The target is a DUF4240 domain-containing protein from Weeksellaceae.

Target sequence: MMERKIFKDVLWETIEDYTMLLHLLPCIYNDINEKYDNNLEVAKKILLFYLENDYVSFFYENWKNPLNYIEIPKDKALKLLVETSSWENLDKDDLWVTASATKKGEHLYYSGEIMDENFKIPELFV

Starting nanobody, numbered sequentially along its chain: QVQLQESGGGLVQAGGSLRLSCAASGRTIDNYIMGWFRQAPGKEREFVAAIGRFGIRTNYADSVKGRFTISRDNAKNTVYLQMNSLKPEDTAVYYCAAKYKFDIIPGSVYWGQGTQVTVSS

Modelled complex:
């Protein structure tokens, strides 16, 4: 039940806007109230699931032109997911990695399926 | 396609306030991320403010933080920029911008015609 809420809340953060990966960590912390390192691994597991199933895509954003998002192909997004720099504060002139829900991901959120016990999600805490 | 029309610009003394409006037509803005940009004579267009689809997440350029407030009213299909404590450096043409969230084409941003804001010393 708590794990499904974490999945739902992370997906919500990608529905309103293009969200920098670093900015997903506070949402997870509020749900599980654990150390930062644990939250990073949880975030990576959730985003891996969302990327693999096309619920989320990654985009580059430049703060000088914040409405000009450039889609990152899935194979590159999966590599960026595990890179430390994707989860750190960068200079305002750099390209930031952001996540945004696809139409499939938005449907998943509003359908309520995430909270259904029969909807399969990966284990977050081993 | 979405069409954007700015209004509310004008001449104002330093320290004054203006409220810009951006009326959208052709599409509802529910699925659009909205923003304001400005361009002063001889300068590149610069970011001012942006607001997420539901009006919860906002971002501001450092030069306007604490003085400007972006808001949106999706029922009225309109975005606003409340500009307080105006400075001569805020003089520019202000442009409303819209990005459809599910459009993955790079650089696909819709722009209004702009509205002139002039702040006298």
């Amino acid at each position: 039940m708590m794990e499904r809420k974490i999945f739902k809340d992370v997906l919500w953060e990608t529905i309103e806007d293009y969200t920098m990966l670093l900015h997903l960590l506070p949402c997870i912390y509020n749900d599980i109230n654990e150390k930062y390192d644990n939250n990073l691994e949880v975030a990576k597991k959730i985003l891996l699931f969302y990327l693999e199933n096309d619920y989320v895509s990654f985009f580059y954003e430049n703060w000088k032109n914040p409405l000009n998002y450039i889609e990152i192909p899935k194979d590159k997004a999966l590599k960026l997911l595990v890179e430390t720099s994707s989860w750190e504060n960068l200079d305002k002139d750099d390209l930031w990695v952001t996540a945004s829900a696809t139409k499939k991901g938005e449907h998943l959120y509003y359908s309520g399926e995430i909270m259904d016990e029969n909807f399969k999600i990966p284990e977050l805490f081993v | 396609q979405v069409q954007l029309q700015e209004s509310g610009g004008g001449l104002v003394q330093a320290g004054g306030s203006l409220r810009l409006s951006c009326a959208a037509s052709g599409r509802t803005i529910d699925n659009y991320i909205m923003g304001w940009f400005r361009q002063a004579p001889g300068k590149e267009r610069e970011f001012v403010a942006a607001i997420g689809r539901f009006g919860i997440r906002t971002n501001y350029a450092d030069s306007v933080k604490g003085r400007f407030t972006i808001s949106r009213d999706n029922a009225k299909n309109t975005v606003y920029l409340q500009m307080n404590s105006l400075k001569p450096e805020d003089t520019a043409v202000y442009y409303c911008a819209a990005k459809y969230k599910f459009d993955i084409i790079p650089g696909s941003v819709y722009w209004g015609q702009g509205t002139q804001v002039t702040v006298s010393s």

All structures here are computed, and every outcome is a prediction from the modelled interface rather than a measurement.

The first candidate combines p.Arg53Gly and p.Ile56Ser in CDR2, and its predicted affinity falls below that of its parent, the starting nanobody. Arg53 forms a salt bridge with target Glu106 and a hydrogen bond to the backbone of target Ile15. Glycine loses both, which probably outweighs the new hydrogen bond from Ser56 to target Glu16, though neither mutation is tested alone.

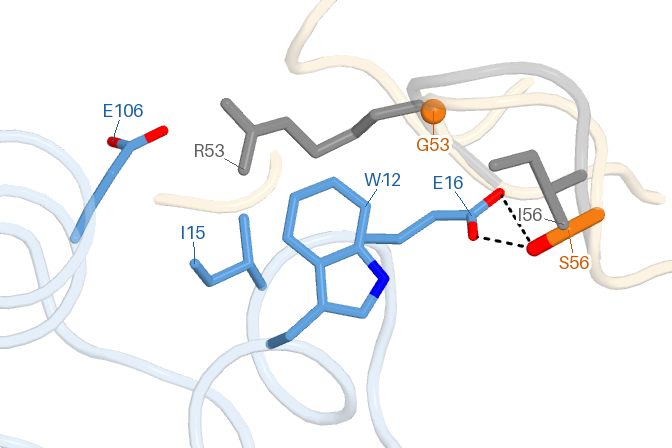
Mutations p.Arg53Gly and p.Ile56Ser, with old side chains gray, new ones orange, and target Trp12, Ile15, Glu16 and Glu106 blue. Only one of the repeated predictions is pictured each time, with dashes for its possible hydrogen bonds; a bond that most other predictions lack is treated as absent in the text.

In CDR3, p.Lys101Arg ranks worse than the parent. Lys101 hydrogen-bonds to target Ser100 and to the target backbone at Thr14, Ile15 and Ala101. Arginine keeps the charge but cannot be placed reliably, suggesting that its broad guanidinium group fits poorly where a compact amine sat.

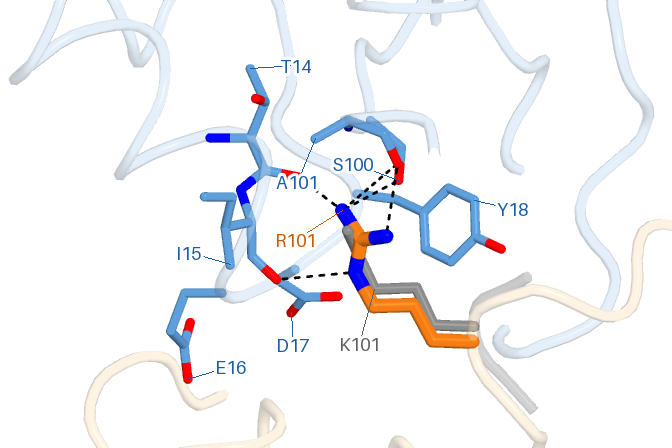
Mutation p.Lys101Arg among target Thr14, Ile15, Tyr18, Ser100 and Ala101.

With p.Arg57Tyr in CDR2, predicted affinity is essentially unchanged, and the parent stays. The salt bridge to target Glu13 becomes a hydrogen bond, and the bond to target Thr19 disappears, while the backbone still bonds to target Glu16. Positive charge seems dispensable here.

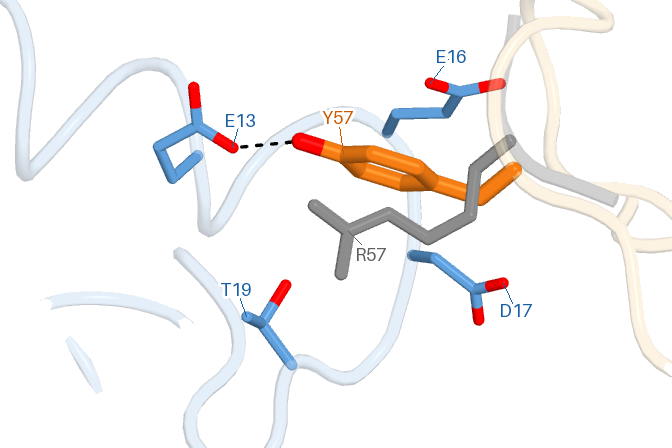
Mutation p.Arg57Tyr beside target Glu13, Glu16, Asp17 and Thr19.

The CDR3 mutation p.Phe102Glu brings a large predicted loss. The parent's ring rests against target Thr102, Lys103 and Glu106, whereas the candidate yields no dependable binding geometry. Removing the ring and putting an acid near target Glu106 could both contribute.

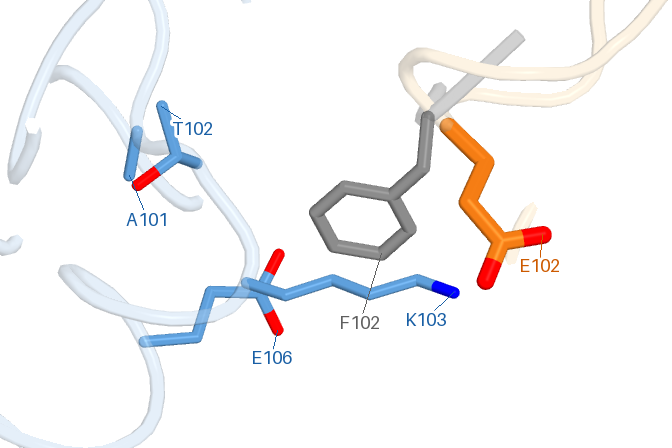
Mutation p.Phe102Glu near target Thr102, Lys103 and Glu106.

A candidate carrying p.Phe54Met in CDR2 comes out behind in the prediction. Phe54 lies against target Trp12, Ile15 and Glu16. Methionine gives up the Ile15 contact and a backbone hydrogen bond to Glu16, so a flexible chain seems to cover this patch less well than a flat ring.

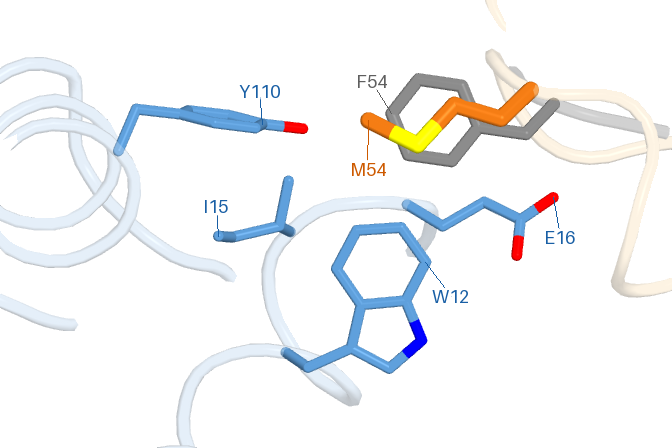
Mutation p.Phe54Met with target Trp12, Ile15, Glu16 and Tyr110.

Pairing p.Gly52Lys in CDR2 with p.Ala98Val in CDR3 makes predicted affinity fall sharply. Gly52 only grazes target Glu16 and Asp17, and Ala98 has no consistent target contact. The candidate's placement is uncertain. Lysine may be too large despite the nearby acids, but valine could also be responsible.

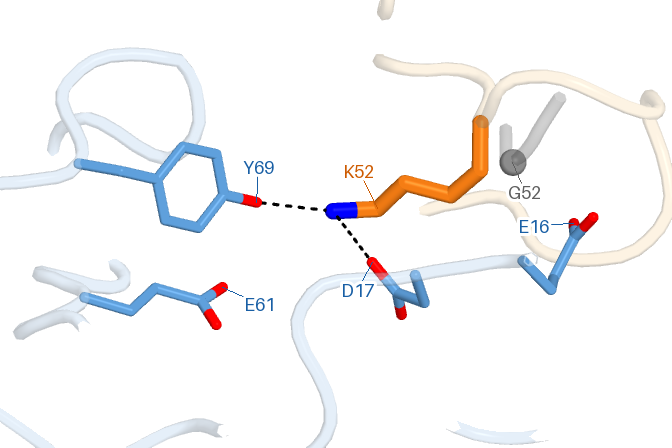
Mutation p.Gly52Lys near target Glu16, Asp17, Glu61 and Tyr69.

With p.Ile56Leu in CDR2, predicted affinity rises. Leucine keeps the backbone hydrogen bond to target Glu16 and adds packing against that residue, perhaps because it branches farther from the main chain. This candidate becomes the parent.

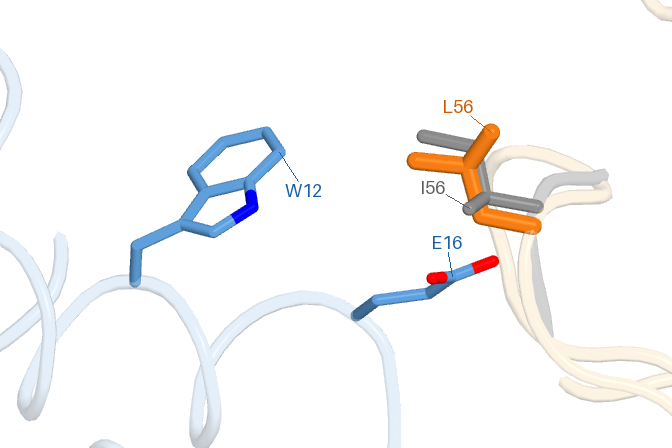
Mutation p.Ile56Leu beside target Trp12 and Glu16.

The next candidate joins the reversion p.Leu56Ile to p.Phe102Tyr, p.Ile105Thr and p.Val109Ile in CDR3, and it ranks better. Tyr102 keeps a ring against target Thr102 and Lys103 and adds a hydrogen bond to target Glu106, a natural partner for its hydroxyl. Ile56 now touches target Trp12 as well as Glu16, Ile109 meets target Leu67 as valine did, and position 105 still has no steady contact.

Elsewhere, binder Arg53 gains packing against target Ile15, while binder Gly55 and Arg57 lose hydrogen bonds. The tyrosine is a plausible contributor, but its effect is not isolated. All four mutations pass into the new parent.

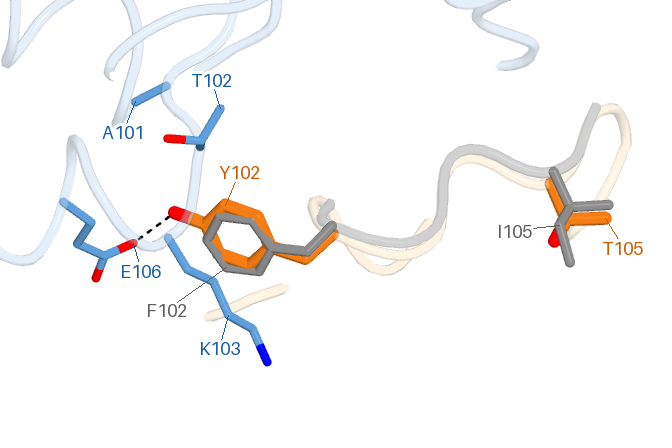
Mutations p.Phe102Tyr and p.Ile105Thr with target Thr102, Lys103 and Glu106.

Together, p.Arg57Ser in CDR2 and p.Tyr100Asp in CDR3 give a predicted gain. Ser57 trades the salt bridge with target Glu13 for a hydrogen bond to target Asp17, and binder Gly55 recovers its backbone bond to target Glu16. Position 100 only brushes the target before and after. A small polar residue may let CDR2 settle more comfortably, though either mutation could account for the gain. Both are carried forward.

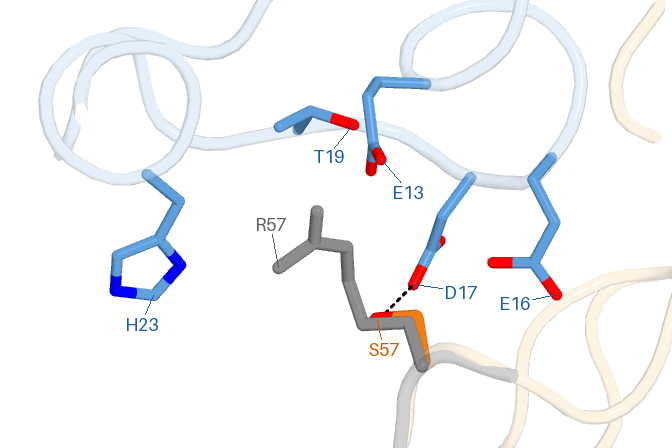
Mutation p.Arg57Ser among target Glu13, Glu16, Asp17 and Thr19.

Adding p.Ile56Val and p.Pro106Ile leaves the ranking about level, so neither is kept. Valine preserves the contacts with target Trp12 and Glu16, while in CDR3 Ile106 loses proline's contact with target Ile70. Both changes may be tolerated, or their effects may cancel.

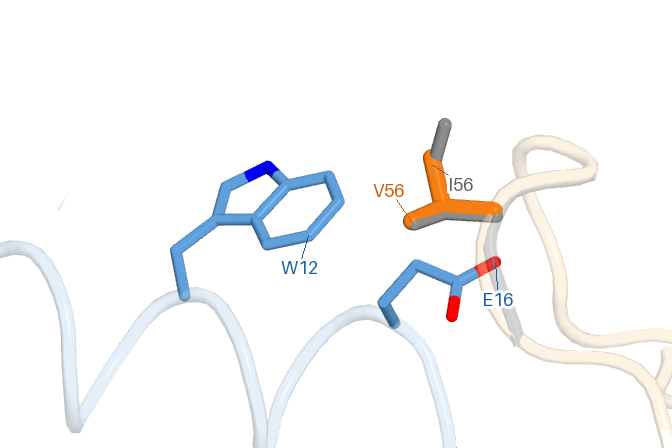
Mutation p.Ile56Val beside target Trp12 and Glu16.

A candidate with p.Arg53Tyr, p.Gly55Lys, p.Lys101Trp and p.Ile104Met ranks far worse. In the parent, Arg53, Gly55 and Lys101 all make polar bonds to the target, and Ile104 rests on target Phe59. No reliable arrangement emerges for the candidate. Aromatic rings would probably disrupt the bonding at positions 53 and 101, but the four effects cannot be separated.

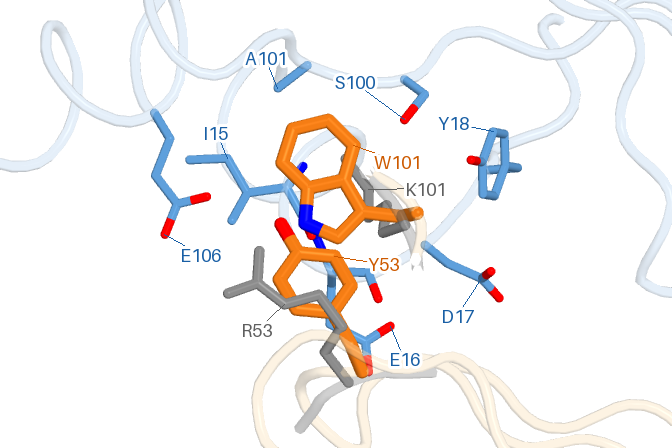
Mutations p.Lys101Trp and p.Arg53Tyr overlaid on the parent's pose, with target Ile15, Glu16, Tyr18, Ser100 and Glu106.

Combining p.Arg53Ser with p.Ile104Asp produces a large predicted loss. Ser53 still bonds to the target backbone but loses the salt bridge with target Glu106. Asp104 gives up the contact with target Phe59 and brings a negative charge close to target Glu71. Lost attraction and added repulsion probably both count on this acidic surface.

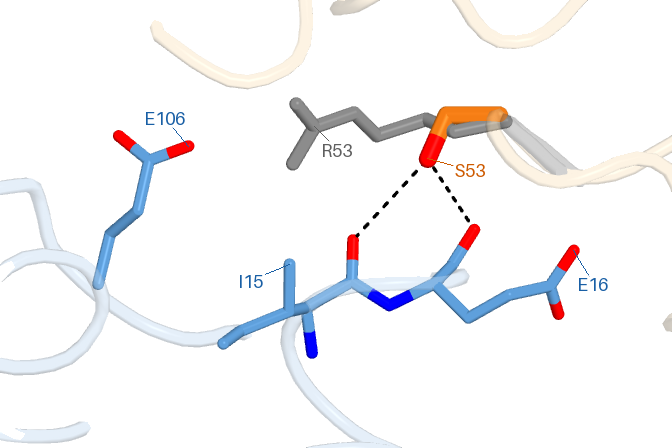
Mutation p.Arg53Ser with target Ile15, Glu16 and Glu106.

The set p.Ile56Arg, p.Ser57Arg, p.Tyr102Phe and p.Ile104Thr comes out behind in the prediction. The arginines form salt bridges with target Glu13, Glu16 and Asp17, and Thr104 hydrogen-bonds to target Glu71. However, position 56 leaves target Trp12, position 102 loses its bond to target Glu106, and binder Arg53 no longer lies against target Ile15. Surface salt bridges carry a cost in shedding water, which may be why these fail to compensate.

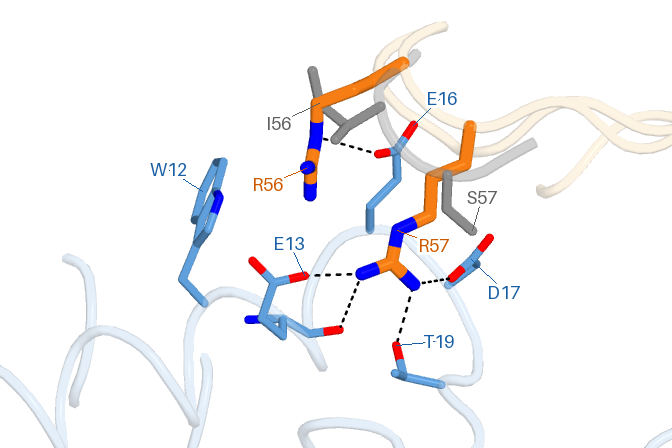
Mutations p.Ser57Arg and p.Ile56Arg near target Trp12, Glu13, Glu16, Asp17 and Thr19.

When p.Gly52Tyr is introduced into CDR2, predicted affinity falls steeply. Where glycine hardly reached the target, tyrosine presses against target Glu16 and Asp17 and bonds to target Tyr69. Yet binder Arg53 loses its backbone-to-backbone bond with target Glu16, and binder Ile33 loses target Asp17. The ring appears to make its contacts by displacing its neighbours.

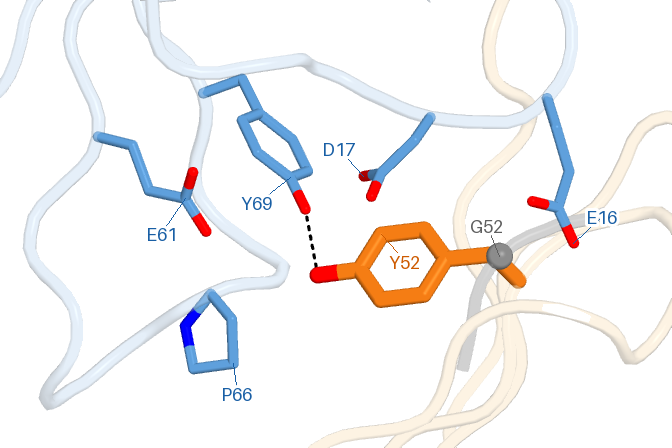
Mutation p.Gly52Tyr among target Glu16, Asp17, Pro66 and Tyr69.

The mutation p.Phe54Ile ranks far worse than the parent. Like methionine, isoleucine touches target Trp12 and Glu16 but misses target Ile15. Binder Arg53 and Ile56 also lose packing against target Glu16. Both substitutions suggest that this site needs the ring's shape as well as its hydrophobicity.

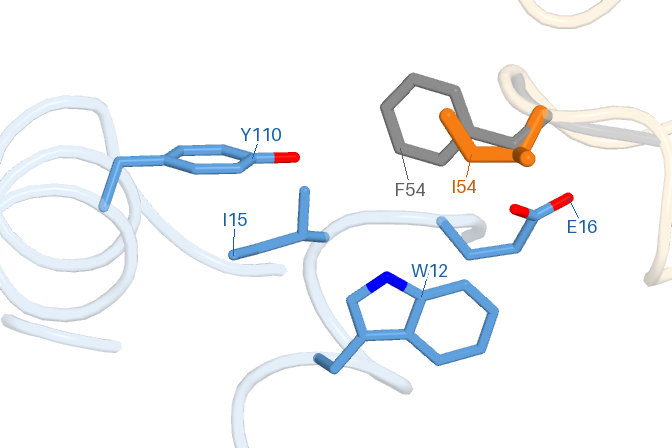
Mutation p.Phe54Ile with target Trp12, Ile15, Glu16 and Tyr110.

With p.Gly52Ala, predicted affinity holds about steady, and the parent is retained. Alanine makes contact with target Glu16 and Asp17, while binder Ile33 loses target Asp17 and binder Arg53 loses a backbone bond to target Glu16. There seems to be room for a methyl group, with no net benefit.

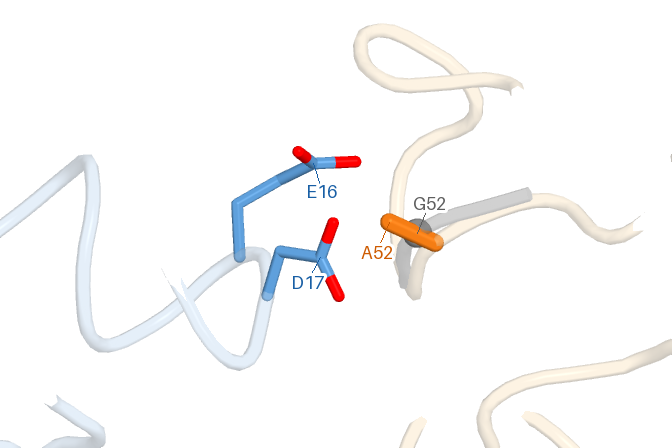
Mutation p.Gly52Ala beside target Glu16 and Asp17.

The pair p.Gly55Pro and p.Lys101Arg comes out far behind in the prediction. Proline has no amide hydrogen, and the backbone bond from position 55 to target Glu16 disappears. Arg101 still bonds to target Thr14 and Ser100 but loses its bond to target Ala101 and its packing against target Ile15 and Asp17. Arginine alone was unfavorable in an earlier parent, and proline may add to that cost.

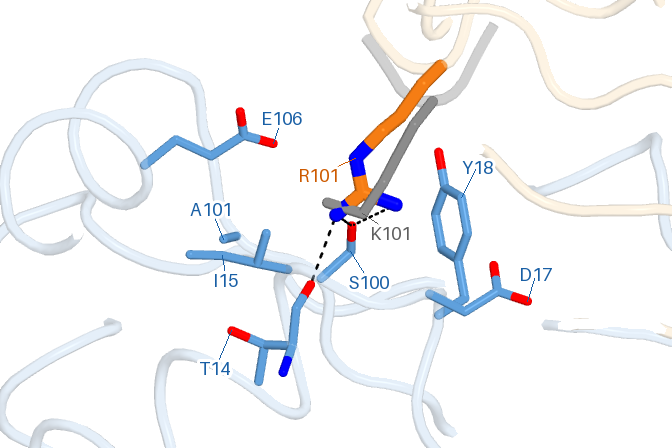
Mutation p.Lys101Arg among target Thr14, Ile15, Asp17, Tyr18, Ser100 and Ala101.

In CDR1, p.Ile33Tyr causes a large predicted loss. Ile33 nestles against target Asp17, Tyr18 and Leu67, whereas tyrosine keeps only Asp17. Binder Arg53 and Lys101 lose some packing too, so the long, rigid side chain probably fits poorly here.

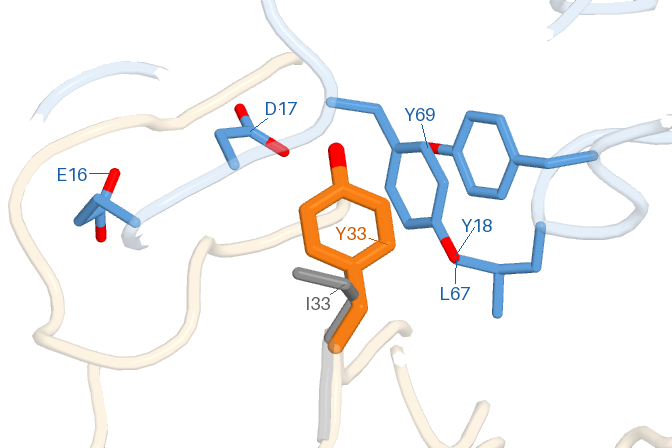
Mutation p.Ile33Tyr near target Asp17, Tyr18, Leu67 and Tyr69.

The best design overall is the ninth candidate, which carries p.Arg57Ser, p.Tyr100Asp, p.Phe102Tyr, p.Ile105Thr and p.Val109Ile. It ranks far better than the starting nanobody, and its interface is predicted with confidence.

Final sequence: QVQLQESGGGLVQAGGSLRLSCAASGRTIDNYIMGWFRQAPGKEREFVAAIGRFGISTNYADSVKGRFTISRDNAKNTVYLQMNSLKPEDTAVYYCAAKDKYDITPGSIYWGQGTQVTVSS

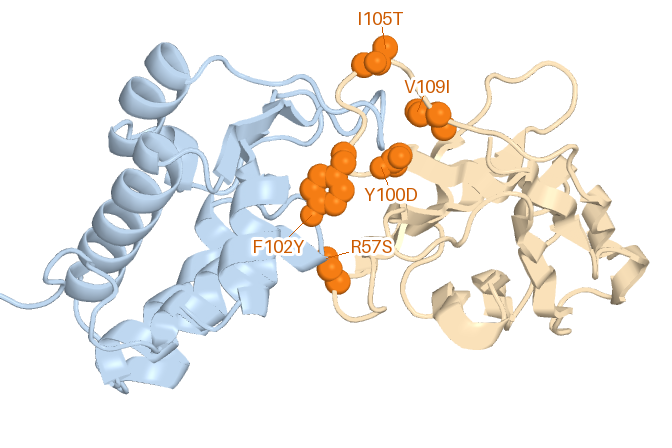
The final complex, with the target pale blue, the binder pale orange, and side chains that differ from the start as orange spheres.

Against this target, the predictions favor a binder that grips the stretch around target Ile15 to Tyr18 with well-placed polar groups. Binder Lys101 bonds to the target backbone, Arg53 reaches across to target Glu106, and the CDR2 backbone gathers around target Glu16. Close packing surrounds this core, with a ring preferred at binder position 54 and isoleucine over tyrosine at 33. Binder Phe37, Phe47 and Ile109 cover the target loop at Pro66 and Leu67, and Ile104 meets target Phe59.

The predictions also favor glycine or alanine at binder position 52 and an aliphatic residue at 56. Serine at 57 and tyrosine at 102 look suitable, although each arrived with other mutations. The changes to avoid are bulk at 52, replacement of Lys101 and an acid at 102, and probably also loss of Arg53, proline at 55 and an acid at 104. Even on this acidic surface, extra positive charge is no guarantee of higher predicted affinity, especially when existing contacts are lost along the way.